# Side-chain replacements in a nanobody designed against a HicB family antitoxin

The target is a type II toxin-antitoxin system HicB family antitoxin from Bacteroidota.

Target sequence: MEHTLQVIIEHDKEGYYAFVPELPGCHTQGDSLDEVMKNIKEAVDLYMGTLRPAELKRLSKKRVYTTSMPVSLG

Starting nanobody, numbered sequentially along the chain: EVQLVESGGGLVQTGDSLRLSCAASGSNVNDHAMAWFRQAPGKQRELVARVFSNGFTYYADFAKVRFTISRDTAKQTVYLQMSSLRPEDTAVYYCAVAIGGKVYWGQGTQVTVSS

Predicted structure:
């Protein structure tokens, strides 16, 4: 069964950072969007090797939604 | 097909240092993330450290201070330098590489730390 994980990418003056909220400790960095996407994919692949069947089942049942909301910065 | 061979494990005493090696053959692994994992008897396999092709590294909390991952691209080899070893570090240590959506594993090397 295929399951979708959320990947969050941040870009600032120091570069690109990616992490997967559903997988604590699964993160990486890179100098471009392409690089960080490649690296986070590999990080996820390696991370999945640490999960037991019960953890995989809990992960497969969780749904994550993202949204946007406006805020005033002054 | 990539093959990974770990070496350098053994029986050591608390406080000793040990360097593990993982030699890759059959494919070029230099463009891919590689990692060390460990599994103690009766416990879940856990990540120790990972290094990406750009050199960025990540360490589990227990490894942050005492272990160092590095790679020698000319030899297609990744290392795990372990220092200040403790009995709780006793485990089979595995090397892995992520290529094309698959993870390739070595057969593991035993590290045993006695009091």

All structures and binding effects described here are computed, and only experiments could confirm them.

## The CDR loops along the target's helix and strand

Step 1 makes the nanobody replacements A33Q and N54H. Ala33 in CDR1 rests against target Glu42 and shares a backbone hydrogen bond with it, while Asn54 in CDR2 bonds to the target's Gln29 backbone and touches Glu35. The pair scores far below the starting design, which remains the current lead. No reliable complex is predicted, so neither replacement can be singled out.

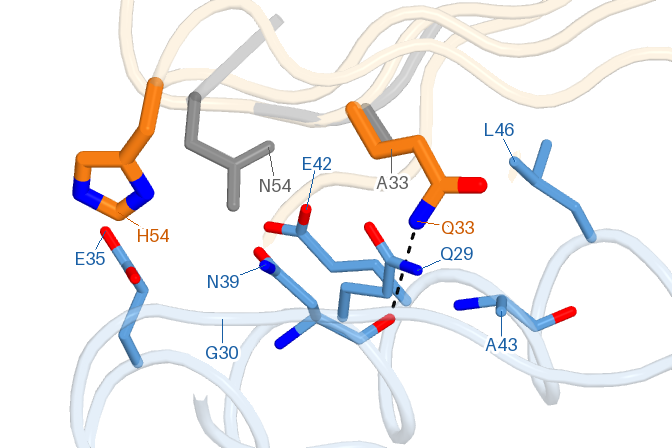
A33Q and N54H near target Gln29, Glu35 and Glu42, with old side chains gray, new ones orange and target residues blue. The close-ups each come from a single predicted structure, whose polar contacts are dashed; the text follows the consensus of the predictions, so the two can differ.

Step 2 introduces G101R in CDR3, where glycine only grazes target Lys41 and Asp45. The calculation strongly disfavors it. Arginine could in principle pair with Asp45, but this variant has no dependable binding mode, and contacts cannot explain the result.

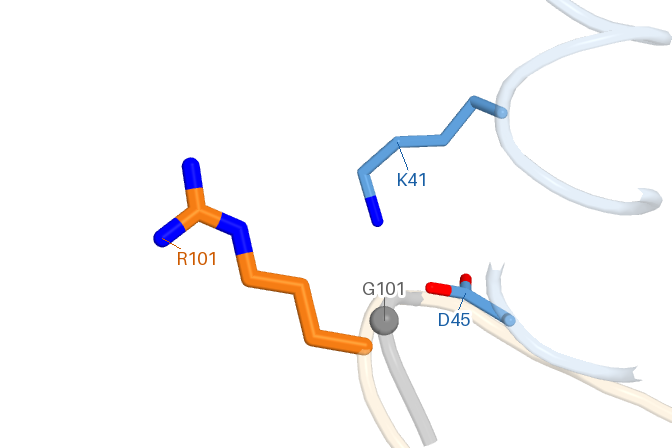
G101R laid onto the earlier design's pose, beside target Lys41 and Asp45.

Step 3 combines R50K and N54Y. Binder Arg50 hydrogen-bonds to the target's Gly25 backbone and lies against Ala43 and Leu46; Asn54 bonds to the Gln29 backbone. The combination is predicted to weaken binding greatly. The nanobody's placement becomes uncertain, perhaps because the shorter lysine or bulkier tyrosine fits poorly.

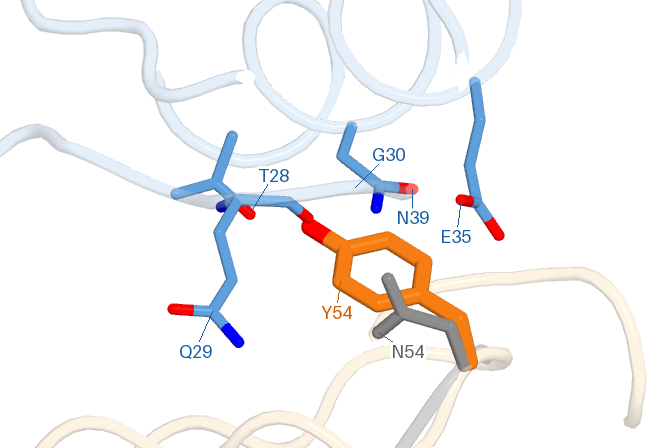
N54Y laid onto the earlier design's pose, near target Gln29, Glu35 and Asn39.

In step 4, F56I alters a ring lying across the target strand from His27 to Gln29, and A98R alters a small CDR3 residue against target Glu42 and Leu46. The variant scores far below the current lead and cannot be placed with confidence. Crowding by arginine is plausible, though its effect is not isolated.

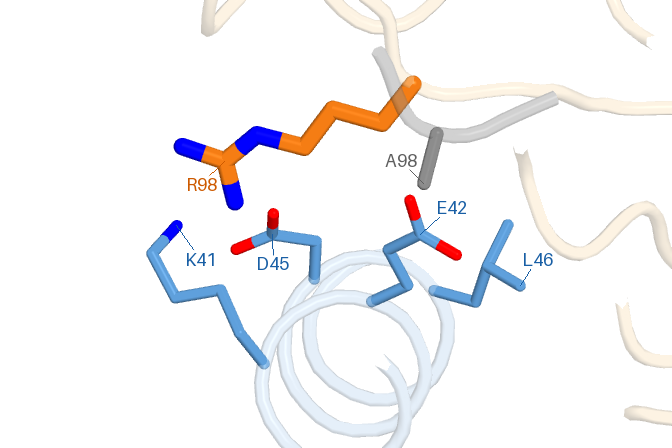
A98R laid onto the earlier design's pose, near target Glu42, Asp45 and Leu46.

Step 5, H32Y, replaces a CDR1 histidine that hydrogen-bonds to target Glu42. Predicted binding weakens sharply, and no clear arrangement emerges. The starting interface may depend on that bond, which the longer tyrosine might not reproduce.

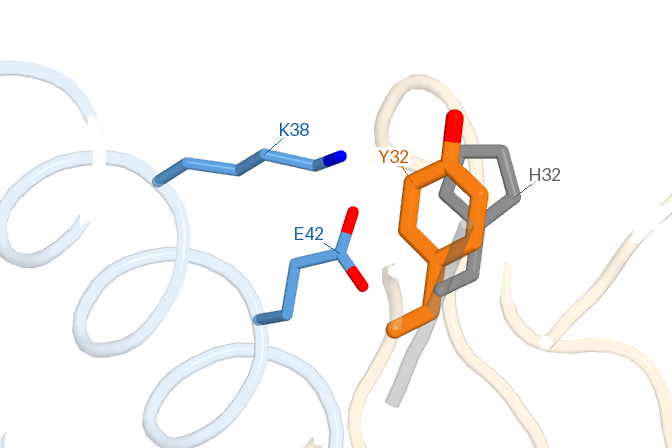
H32Y beside target Lys38 and Glu42.

Step 6 pairs A96W with G101E. Binder Ala96 lightly touches target Leu46, and Gly101 skirts Lys41 and Asp45. The pair is heavily disfavored by the calculation. Without a trustworthy complex, both tryptophan's bulk and repulsion between glutamate and target Asp45 remain possible causes.

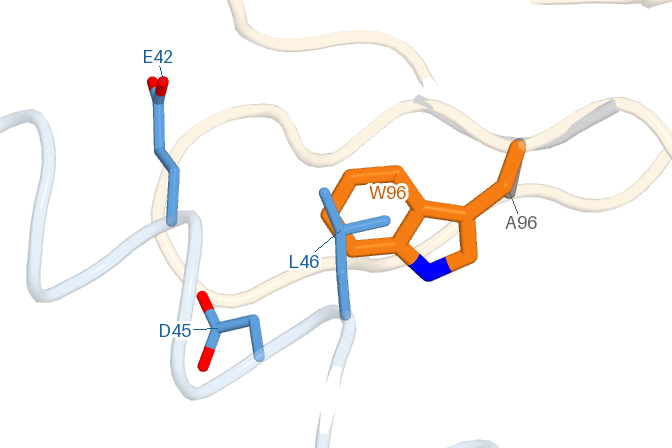
A96W laid onto the earlier design's pose, near target Glu42, Asp45 and Leu46.

Step 7 makes A35P at an alanine resting against target Leu46. It scores far below the current lead, with no well-defined pose. Proline lacks a backbone amide hydrogen and may distort the nanobody strand supporting this contact.

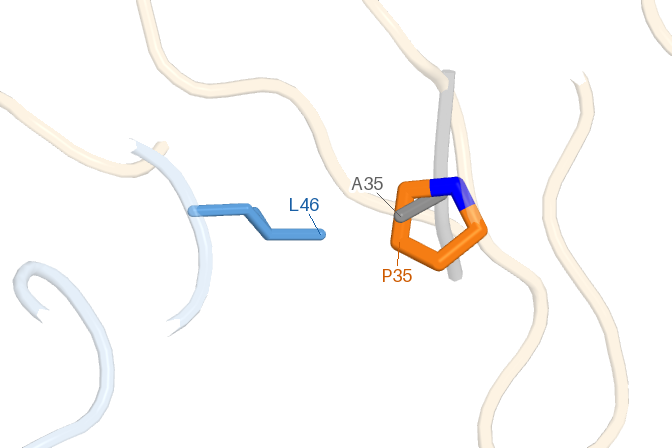
A35P beside target Leu46.

## Around target Lys38, Asn39, Glu42 and Asp45

Step 8 applies A33T and F52E to the still unchanged starting design. Ala33 contacts target Glu42, and Phe52 lies against target Thr28, Asn39 and Ala43. The pair is predicted to strengthen binding and becomes the current lead.

Thr33 keeps the backbone bond, adds a hydrogen bond to Glu42 and reaches target Leu46, while Glu52 hydrogen-bonds to Thr28 and Asn39. Elsewhere, binder Arg45 gains a bond to the target's Gly49 backbone and Asn54 gains one to Glu35, while Arg50 loses its bond to Gly25. Better matching of polar groups probably helps, but the credit cannot be divided between the replacements.

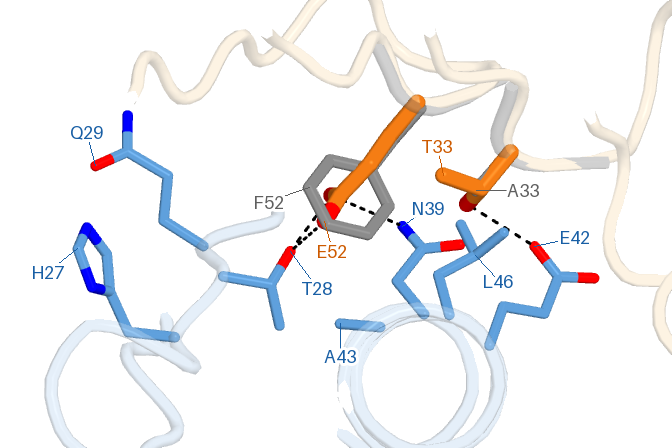
F52E and A33T with target Thr28, Asn39, Glu42 and Leu46.

Step 9, D31W, changes a CDR1 residue whose backbone hydrogen-bonds to target Lys38. The variant scores below the current lead. Tryptophan preserves that bond but adds no contact, so the cost may come from removing a negative charge near the lysine or exposing a large ring.

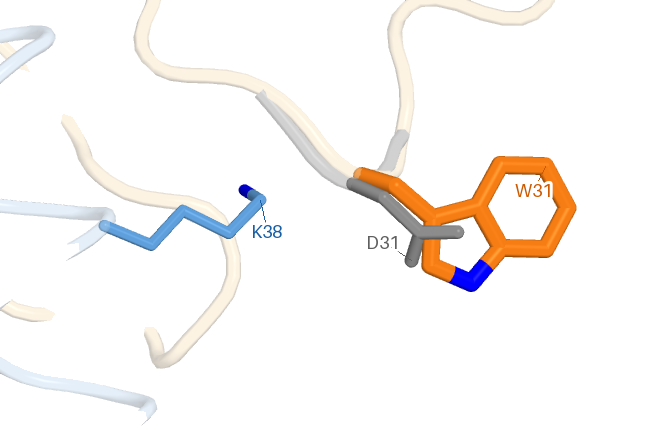
D31W beside target Lys38.

Step 10 returns to G101R, with the glycine still at the fringe of target Lys41 and Asp45. This time the calculation favors it, and it joins the current lead. Arg101 lies against Asp45 and forms a salt bridge with it, the likely source of the gain. The contrast with step 2 suggests that this charge pair helps only once A33T and F52E have settled the surrounding interface.

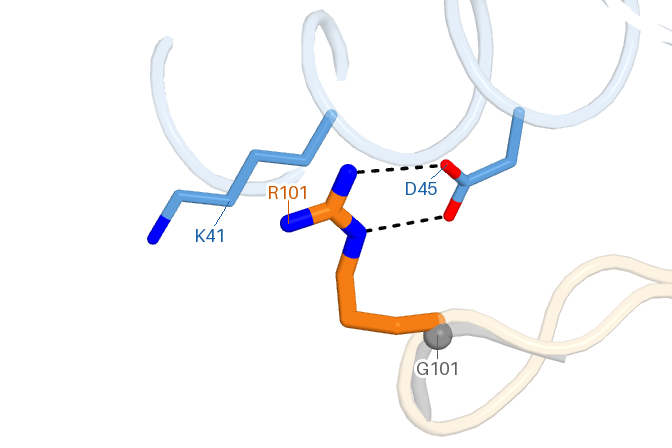
G101R with target Lys41 and Asp45.

Step 11 makes H32R at the histidine bonded to target Glu42. Binding is predicted to weaken. Arg32 forms a salt bridge with Glu42 but also approaches target Lys38, and repulsion between the positive charges may outweigh the attraction.

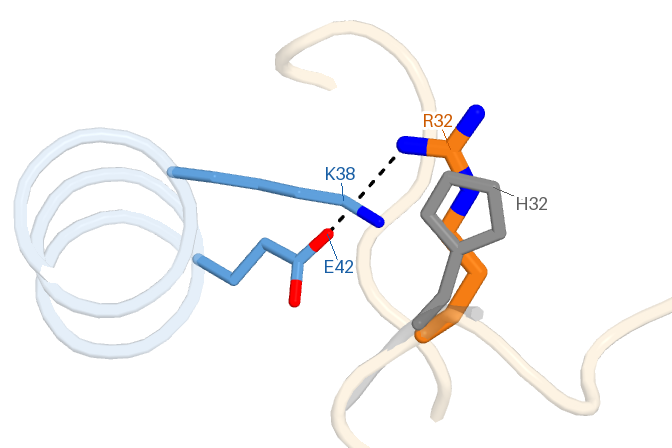
H32R with target Lys38 and Glu42.

Step 12 combines H32Y, at that same histidine, with S53N, at a CDR2 serine in faint contact with target Asn39. The variant scores about level with the current lead and is not carried forward. Tyr32 gives up the Glu42 bond and leans on target Lys38, while Asn53 hydrogen-bonds to Asn39. These changes may offset each other, or this interface may tolerate tyrosine better than the starting one does.

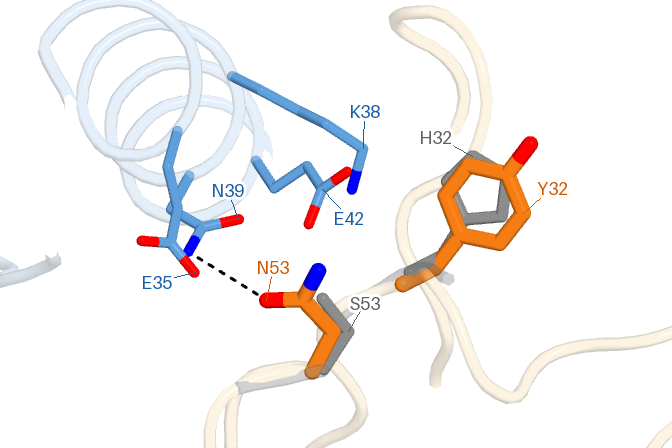
H32Y and S53N near target Lys38, Asn39 and Glu42.

## The target strand and the Asp45–Leu46 surface

Step 13 joins D31W with N54S. Asp31 has its backbone bond to target Lys38, and Asn54 now hydrogen-bonds to both target Glu35 and the Gln29 backbone. The calculation strongly disfavors the pair and yields no convincing complex. D31W is unfavorable alone in step 9, and serine may add to the cost by falling short of asparagine's partners.

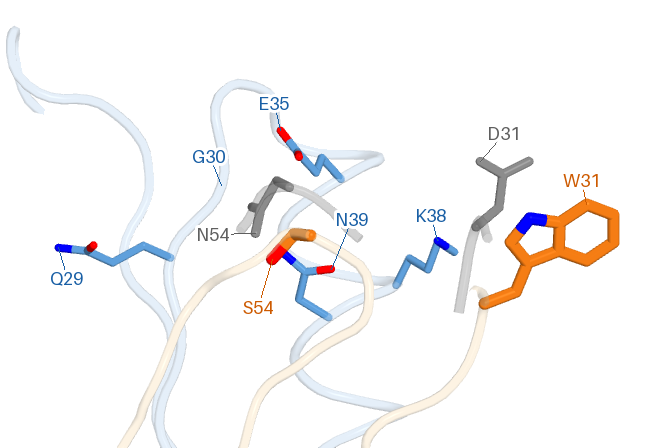
N54S and D31W near target Gln29, Glu35 and Lys38.

Step 14 makes Y58R and R101K. Tyr58 in CDR2 covers target Gly25 and His27, while Arg101 pairs with target Asp45. The result scores far below the current lead. Arg58 hydrogen-bonds to His27 and the Gly25 backbone, but Lys101 scarcely reaches Asp45, and binder Arg50 loses contact with target Ala43. The new bonds apparently cannot make up for losing the salt bridge, the aromatic ring or both.

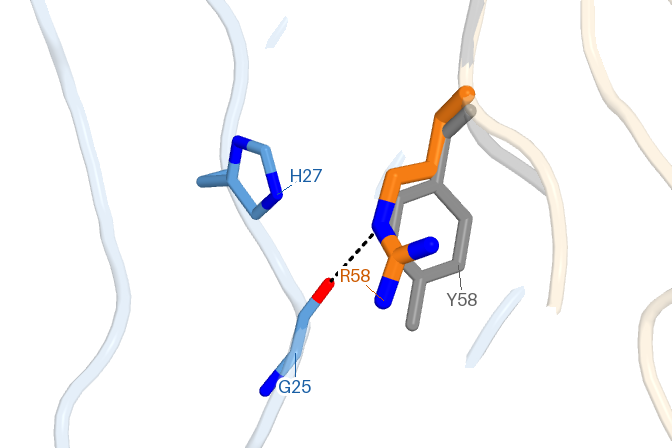
Y58R beside target Gly25 and His27.

Step 15, Y58F, removes only the hydroxyl from the tyrosine over target Gly25 and His27. Predicted binding is essentially unchanged, and the current lead keeps tyrosine. Phe58 makes the same contacts, suggesting that the ring does the work in this arrangement.

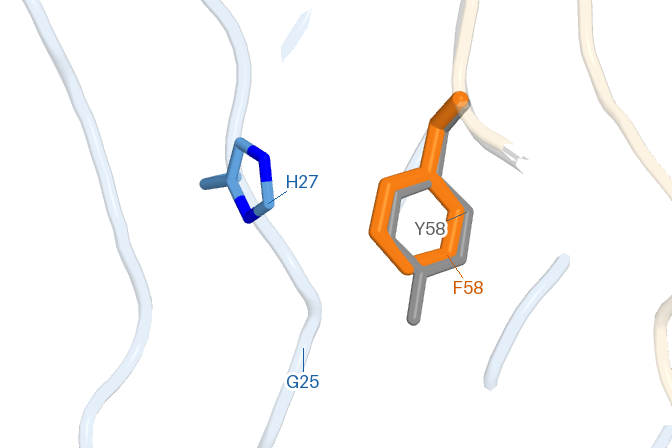
Y58F beside target Gly25 and His27.

Step 16 introduces V103W in CDR3, where valine sits against target Asp45 and Leu46. It is predicted to weaken binding severely. No reliable pose results, possibly because the indole is too large for the space beside the helix.

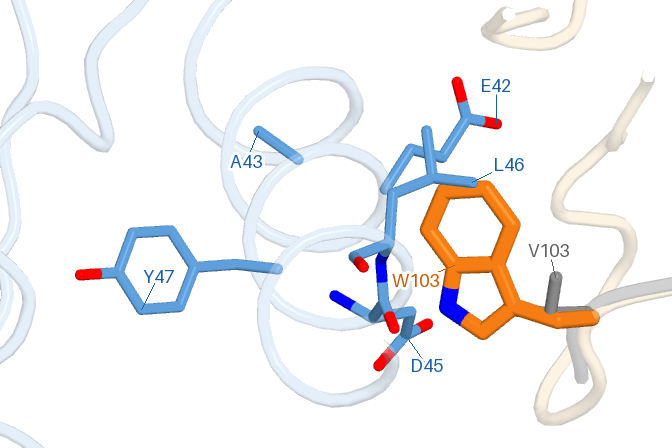
V103W laid onto the earlier design's pose, near target Glu42, Asp45 and Leu46.

Step 17, F56N, replaces the ring spanning target His27, Thr28 and Gln29. The variant scores above the current lead and takes its place. Asn56 hydrogen-bonds to the Gln29 backbone, while binder Asn54 gives up its own bond there and its packing against target Glu35. Binder Tyr58 leaves target Gly25, rests against Thr28 and hydrogen-bonds to both Thr28 and the Gln29 backbone. The smaller polar side chain probably lets CDR2 reorganize along the strand.

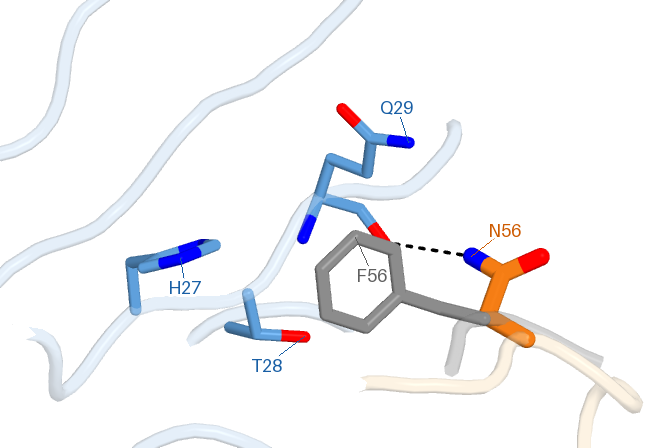
F56N with target His27, Thr28 and Gln29.

## The interface as a whole

The best design carries A33T, F52E, F56N and G101R. It scores far above the starting design, and its interface is predicted with confidence.

Final sequence: EVQLVESGGGLVQTGDSLRLSCAASGSNVNDHTMAWFRQAPGKQRELVARVESNGNTYYADFAKVRFTISRDTAKQTVYLQMSSLRPEDTAVYYCAVAIGRKVYWGQGTQVTVSS

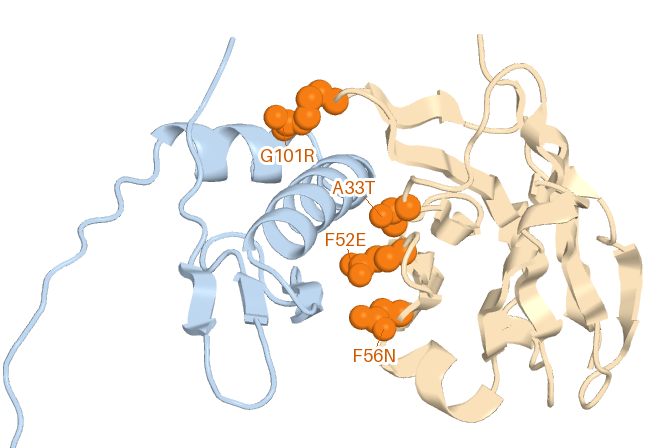
The final complex, with the target pale blue, the binder pale orange and side chains that differ from the start as orange spheres.

The predictions favor a binder that surrounds target Leu46 with close nonpolar contacts and flanks them with hydrogen bonds. Binder Thr33, Ala35, Phe37, Ala98 and Val103 cover Leu46, while His32 and Thr33 bond to target Glu42. Facing the target strand, Glu35 and Asn39, the favored CDR2 has polar Glu52, Asn54 and Asn56, with an aromatic ring at 58. Arginine at 101 reaches target Asp45, although it is favored only in the design already carrying Thr33 and Glu52. Framework Gln44 and Arg45, never varied, add bonds to the target between Gly49 and Glu55.

The calculations argue against proline at binder position 35, tryptophan at 31 or 103, and a positive charge at 32 near target Lys38. Bulky residues at 96 and 98, lysine at 50 or 101, and alternatives to Asn54 also appear unfavorable, though that evidence comes only from paired replacements.